# Shaping a nanobody against the toxin HicA

A glutamate near the C-terminus of the toxin HicA places a negative charge right beside a leucine, on a largely helical surface that also offers lysines and another glutamate. The binder facing this surface is a 119-residue nanobody.

Target sequence: MRKLRDIKGREVVKAFMKTGGVKRKGKGDHINIKMPNGQIITIPESKKIKIGLLKAAIRKAGLTEEEFIELL

Starting nanobody: QLQLVESGGGLVQPGGSLRLSCEASGFTYDSRVMYWYRQAPGKQRELVAFIFGSGSARYADSVKGRFTISRDNAKNTVYLQMNSLRPEDTAIYYCAKYEETNDDLRDYWGKGTPVTVSS

Predicted structure:
């Protein structure tokens, strides 16, 4: 089972799109994802995401960490 | 090979109900996220509902309160109970699953089961 370690921003974007998120380009290497719950989540696509930012993004997306791992 | 087979579609009057089934089989089983999509003629395919291995479920706003997704992991089957059906629910309904291999995202789809809601 995968953990929330060494997750790249592009993996987060793919996971959120699987839940109905719509990708929109942000500034620089950032991607904005409009989620079905109305939230807009900004992810730095090209880098490994810091664990604190990742957990916050998962919560804002309305997912548990276990659910997010299932999407990887 | 993973195979997804939908059933349970048909013709139903507005206000009626249908229960769709999707049986998963193949060389690799897992109990990860399973999806229902639908596509009406001339429209884009849209996500209807999905369910996690734990049984936790999510729904599109257009079906909340009317549709219920569920799963029976022992049977490798996911269900979609559709109540209070409306003409706009008319579509081919697809069961789907995603799998990532070698940095590629691969999706698996059933052939679909048609649902027509009409008086």
């Amino acid at each position: 089972m995968r953990k929330l370690r060494d997750i790249k921003g592009r993996e987060v974007v793919k996971a959120f799109m699987k839940t109905g998120g719509v990708k929109r380009k942000g500034k620089g290497d950032h991607i904005n994802i409009k989620m079905p719950n109305g939230q807009i989540i900004t992810i730095p696509e090209s880098k490994k995401i810091k664990i604190g930012l990742l957990k916050a993004a998962i919560r804002k997306a309305g997912l548990t960490e276990e659910e997010f791992i299932e999407l990887l | 090979q993973l195979q997804l087979v939908e059933s349970g579609g048909g013709l139903v009057q507005p206000g009626g109900s249908l229960r769709l089934s999707c049986e998963a089989s193949g060389f690799t089983y897992d109990s990860r996220v399973m999806y229902w999509y639908r596509q009406a003629p001339g429209k884009q395919r849209e996500l209807v509902a999905f369910i996690f291995g734990s049984g936790s479920a999510r729904y599109a706003d257009s079906v909340k309160g009317r549709f219920t997704i569920s799963r029976d992991n022992a049977k490798n089957t996911v269900y979609l109970q559709m109540n209070s059906l409306r003409p706009e629910d008319t579509a081919i309904y697809y069961c789907a699953k995603y799998e990532e291999t070698n940095d590629d995202l691969r999706d698996y789809w059933g052939k679909g089961t048609p649902v027509t809601v009409s008086s």

All structures and effects on binding described here are computed, not measured. Numbering runs sequentially along each chain and follows no antibody scheme. Each candidate makes replacements in the template, the best nanobody so far, and is compared with it.

## The three binding loops

What does Arg106Thr in CDR3 do?

Predicted affinity is about the same, so the template stays. Neither side chain makes lasting contact with HicA, which may be why losing the charge matters little.

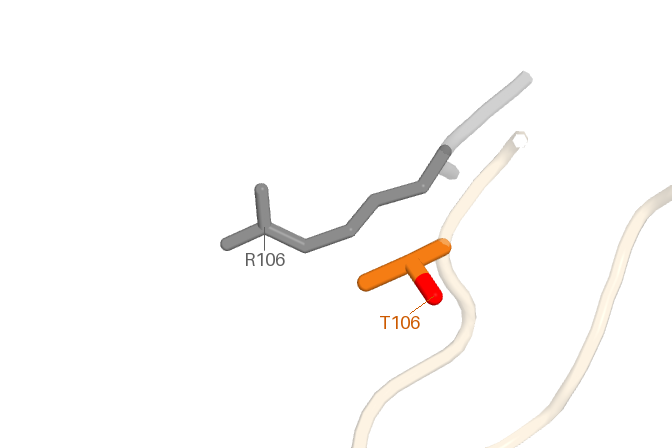
Arg106Thr, with the old side chain gray and the new one orange; target residues, blue in close-ups, are too distant to appear. In every panel, a dashed line is a polar contact in that particular model; only those that persist from model to model count as bonds in the text.

How does a candidate fare with Arg32Lys in CDR1 and Phe52Trp in CDR2?

The modelled interaction gets weaker, and the pair is dropped. In the template, Arg32 hydrogen-bonds to the backbone of HicA's Leu72, while Phe52 rests against its Glu67, Glu70 and Leu71. Both replacements preserve chemical class, yet the candidate cannot be placed reliably on the target, and neither can be singled out from this result.

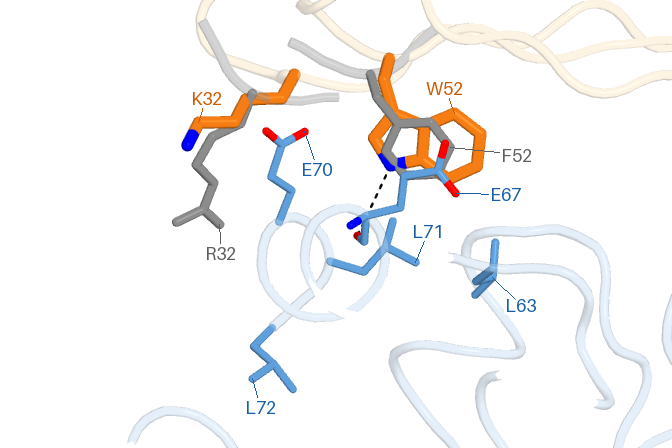
Phe52Trp and Arg32Lys, with HicA's Glu67, Glu70, Leu71 and Leu72.

What happens when Asp103Asn removes a negative charge from CDR3?

Predicted affinity holds roughly steady, and the template is retained. Acid and amide alike only graze HicA's Lys14, so the charge probably contributes little.

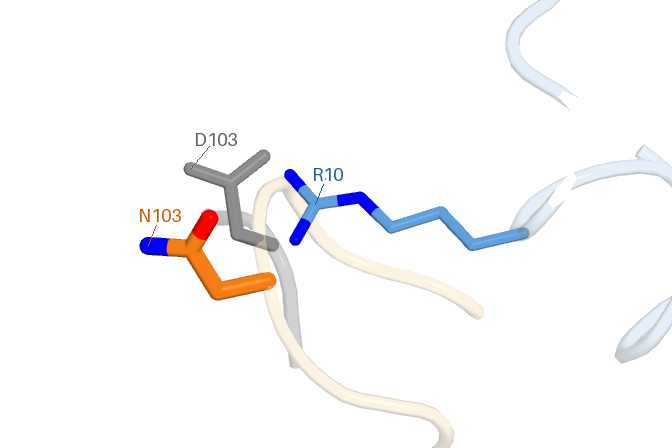
Asp103Asn, with HicA's Arg10.

What follows from Val33Thr in CDR1 together with Asp107Leu in CDR3?

Predicted affinity rises sharply, and this candidate becomes the template. Val33 lay against HicA's Glu70 and Leu71. Threonine is similar in size but carries a hydroxyl, and Thr33 hydrogen-bonds to Glu70 through both side chain and backbone. Elsewhere, the nanobody's Tyr35 gains a hydrogen bond to the backbone of HicA's Lys18, and its Leu105 settles against HicA's Met17.

Position 107 has no stable target contact before or after. That makes Thr33 the easier explanation, but neither replacement is tested alone.

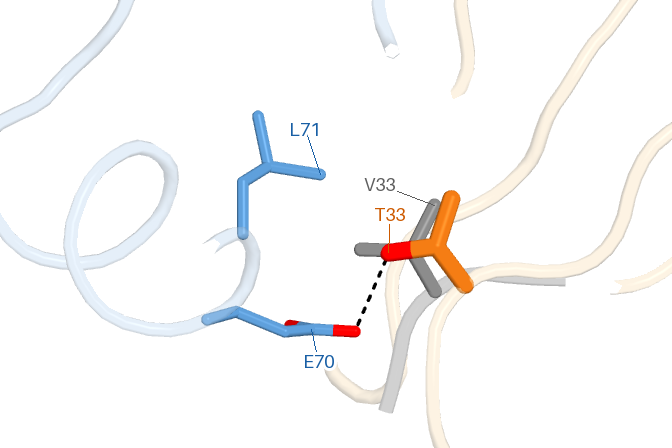
Val33Thr, with HicA's Glu70 and Leu71.

## CDR3 and the lysine-bearing helix

How does the interface respond to Asn102Trp in CDR3?

The modelled interaction is essentially unchanged, and Asn102 stays. Either residue hydrogen-bonds to HicA's Lys14 through its own backbone, a contact that need not depend on the side chain.

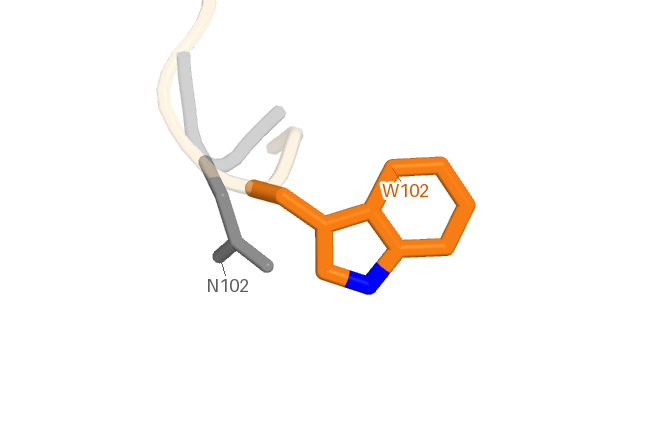
Asn102Trp, with no target residue near enough to draw.

And if Asn102Trp is joined by Tyr98Ala in the same loop?

Predicted affinity falls steeply, so neither is kept. Tyr98 lay against HicA's Lys18, which alanine scarcely reaches, and residue 102 now only brushes HicA's Lys14. The nanobody also loses a hydrogen bond from Thr33 to the target's Glu70, along with the contacts of Asp103's backbone and Leu105 with Lys14.

A new salt bridge from the nanobody's Glu100 to Lys18 and a backbone hydrogen bond from its Thr101 to Lys14 do not compensate. Because Asn102Trp alone was neutral, removal of the tyrosine ring is the likely cause.

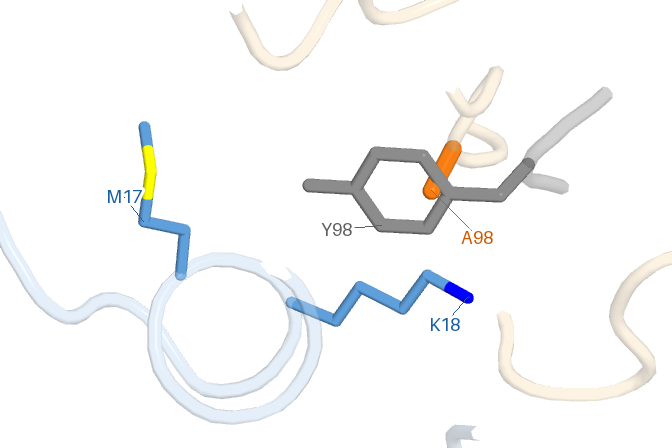
Tyr98Ala, with HicA's Met17 and Lys18.

## CDR1, CDR2 and the acidic helix

What does Gly53Leu bring to CDR2?

The modelled interaction gets stronger, and Leu53 joins Thr33 and Leu107 in the template. Glycine and leucine both hydrogen-bond through their backbone to HicA's Glu70, so the contacts do not explain the gain. Leucine may restrain a loop that glycine leaves flexible.

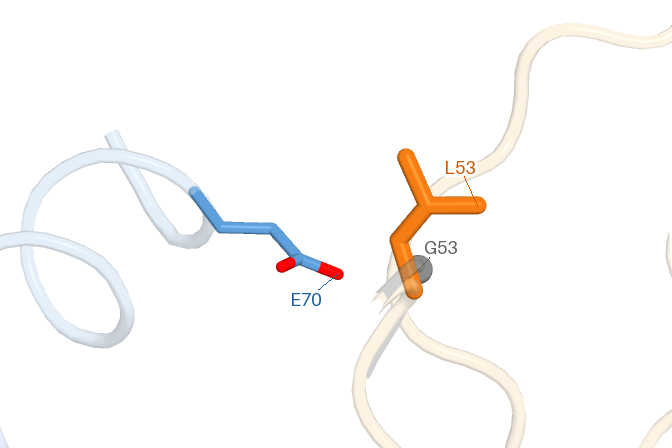
Gly53Leu, with HicA's Glu70.

Where do Phe52Thr and Arg58Leu, both in CDR2, take predicted affinity?

It falls a long way, and the candidate is set aside. The template's Phe52 nestles against HicA's Leu63, Glu67, Glu70 and Leu71, while Arg58 forms a salt bridge with Glu67 and hydrogen-bonds to the backbone of HicA's Gly62. The candidate has no dependable binding arrangement. Losing the ring, the charge or both could be responsible.

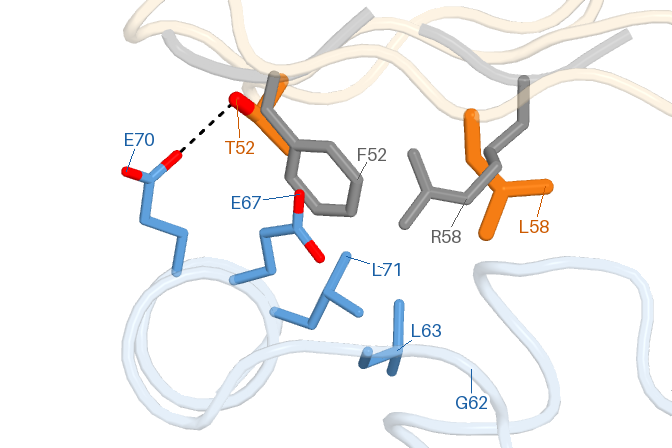
Phe52Thr and Arg58Leu, with HicA's Gly62, Leu63, Glu67, Glu70 and Leu71.

What about Phe52Arg on its own?

The modelled interaction becomes much weaker, so Phe52 remains. Arginine might seem suited to HicA's glutamates, but no convincing placement emerges. The phenyl ring probably fits because it covers the target's leucines and the hydrocarbon stems of those glutamates, a job ill suited to a flexible, charged side chain.

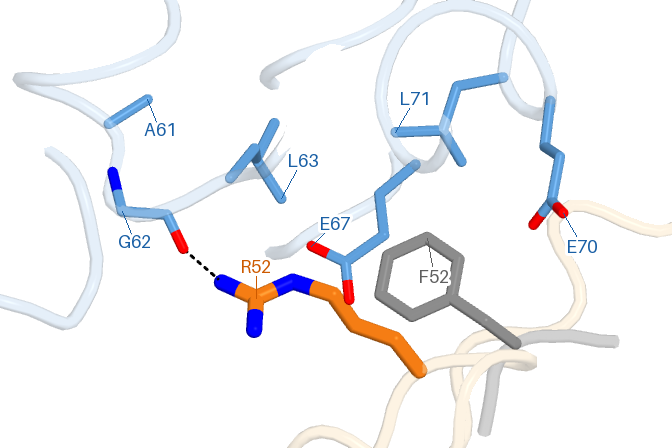
Phe52Arg, with HicA's Leu63, Glu67, Glu70 and Leu71.

How do Arg32His in CDR1 and Phe52Asn in CDR2 perform together?

Predicted affinity drops heavily, and the template stands. The pair shortens Arg32, which in this template leans on HicA's Glu70, and trades the ring at 52 for a small polar amide. The candidate's position on HicA is too uncertain to assign new contacts or divide the blame.

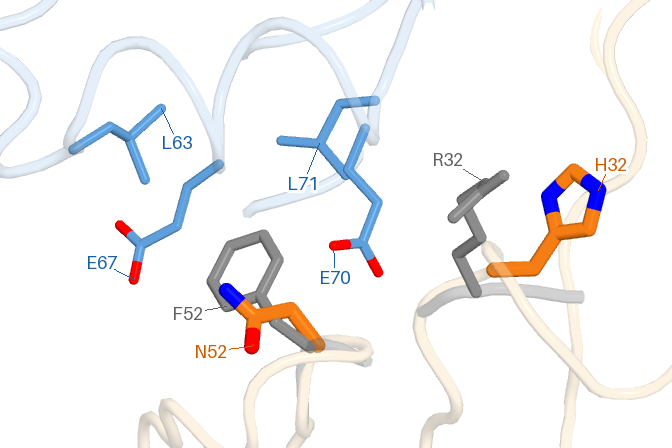
Phe52Asn and Arg32His, overlaid on the template's pose, with HicA's Leu63, Glu67, Glu70 and Leu71.

What does reversing a CDR1 charge with Arg32Glu do?

Predicted affinity falls, and Arg32 is kept. Where arginine rested against HicA's Glu70, glutamate makes only glancing contact, plausibly because the two acids repel.

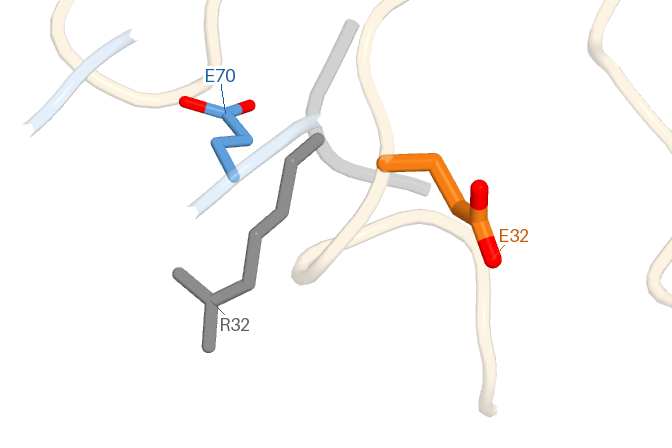
Arg32Glu, with HicA's Glu70.

## Contacts across both helices

What comes of pairing Ser56Ala in CDR2 with Leu105Val in CDR3?

The modelled interaction weakens greatly, and both are discarded. Alanine lacks the hydroxyl with which Ser56 hydrogen-bonds to HicA's Glu67, and it hardly meets that residue. Valine keeps Leu105's contacts with HicA's Lys14, Met17 and Lys18. The lost hydrogen bond is the visible difference, though a poorer fit of the shorter valine may also contribute.

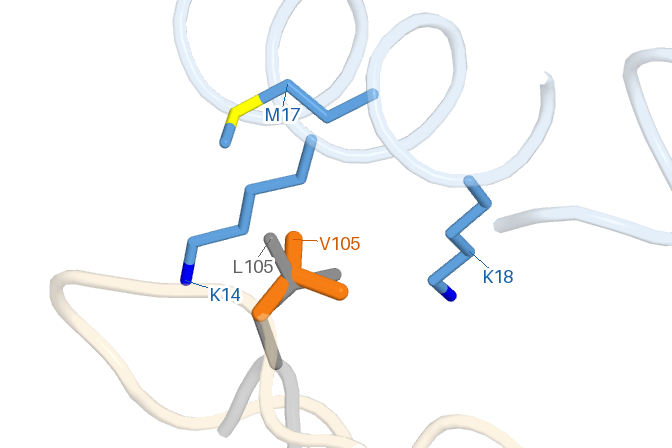
Leu105Val, with HicA's Lys14, Met17 and Lys18.

How does Arg32Lys in CDR1 behave alone?

Predicted affinity hardly moves, leaving the template as it is. Lysine lies against HicA's Glu70 as arginine does, suggesting that either long, positive side chain serves. This points to Phe52Trp as the liability in the earlier pairing, although the template has since changed.

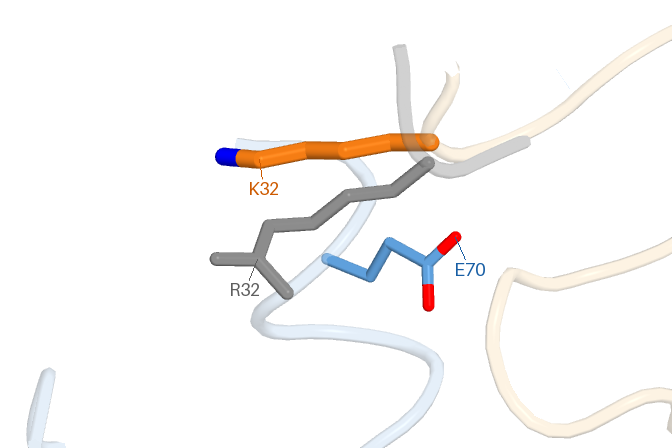
Arg32Lys, with HicA's Glu70.

What is the effect of Phe50Leu in CDR2 with Tyr98Asp in CDR3?

A large fall in predicted affinity rules the pair out. Leu50 still touches HicA's Thr19, now joined by the nanobody's Leu47. Asp98 replaces the tyrosine's packing against HicA's Lys18 with a salt bridge, while the nanobody's Tyr35 loses its hydrogen bond to that lysine's backbone. As with Tyr98Ala, losing the ring may be costly, even with a charge pair in its place, but Phe50Leu could share responsibility.

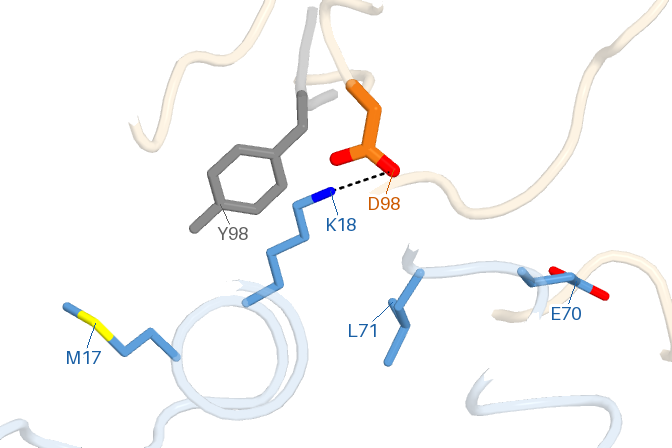
Tyr98Asp, with HicA's Met17, Lys18, Glu70 and Leu71.

How does a candidate with Phe52Tyr in CDR2 and Asp103Ile in CDR3 compare?

Its modelled interaction is far weaker, and it is not adopted. No trustworthy placement reveals its contacts. The template's Asp103 only skims HicA's Lys14, whereas Phe52 is closely surrounded, so tyrosine's extra hydroxyl is the more natural suspect. An effect of isoleucine on CDR3 cannot be excluded.

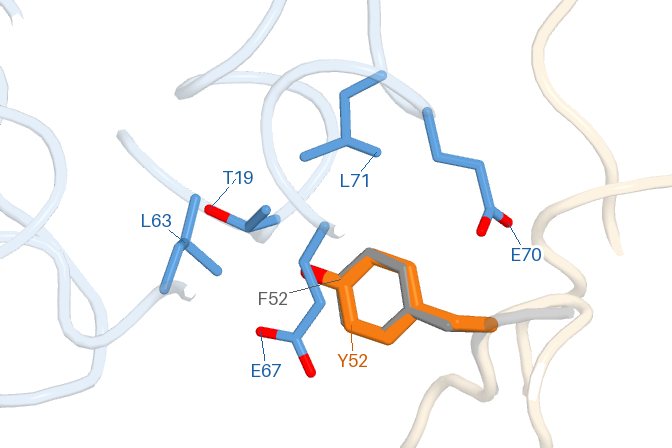
Phe52Tyr, with HicA's Thr19, Leu63, Glu67, Glu70 and Leu71.

What happens when Phe52Arg in CDR2 comes with Asn102Asp in CDR3?

Predicted affinity plunges, and the template is unchanged. Asn102 has only marginal contact with HicA's Lys14 in this template, and the candidate finds no reliable position. Phe52Arg alone caused a large loss too, so it is probably sufficient to explain this one.

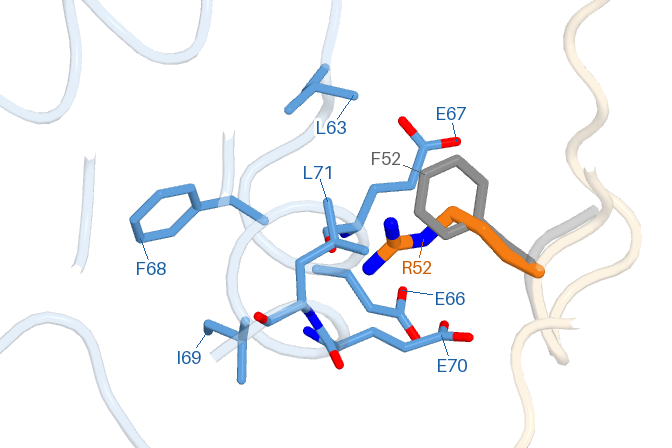
Phe52Arg, overlaid on the template's pose, with HicA's Leu63 and Glu66 through Leu71.

## The whole interface

The best design carries Val33Thr, Gly53Leu and Asp107Leu. Its predicted affinity is far above that of the starting nanobody, and its interface is modelled with confidence.

Final nanobody: QLQLVESGGGLVQPGGSLRLSCEASGFTYDSRTMYWYRQAPGKQRELVAFIFLSGSARYADSVKGRFTISRDNAKNTVYLQMNSLRPEDTAIYYCAKYEETNDDLRLYWGKGTPVTVSS

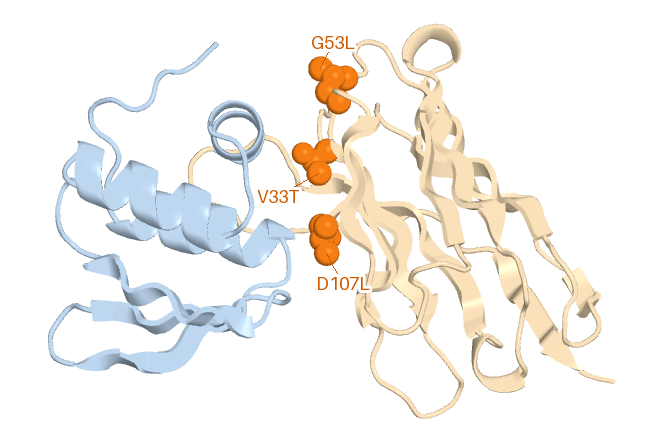
The final complex, with HicA pale blue, the nanobody pale orange and the side chains that differ from the start as orange spheres.

Against HicA's acidic helix, the predictions favor phenylalanine at nanobody position 52, surrounded by polar partners: Thr33 for the target's Glu70, and Ser56 and Arg58 for its Glu67. They also prefer leucine to glycine at binder position 53, and arginine or lysine at 32.

Against the lysine-bearing helix, they favor aromatic and hydrophobic packing. The nanobody's Tyr35 and Tyr98 meet HicA's Lys18, Phe50 covers its Thr19, and Leu105 spans its Lys14, Met17 and Lys18. Support for binder positions 33, 50, 56, 58 and 105 comes from paired replacements, and for Tyr35 from contacts alone. Positions 102, 103 and 106 each tolerate the single replacement tried.

The predictions argue against an acid at binder position 32, removing the ring at 98, or trimming Ser56 and Leu105 together. Most consistently, they favor leaving Phe52 in place: every candidate that replaces it, even with another aromatic residue, loses predicted affinity.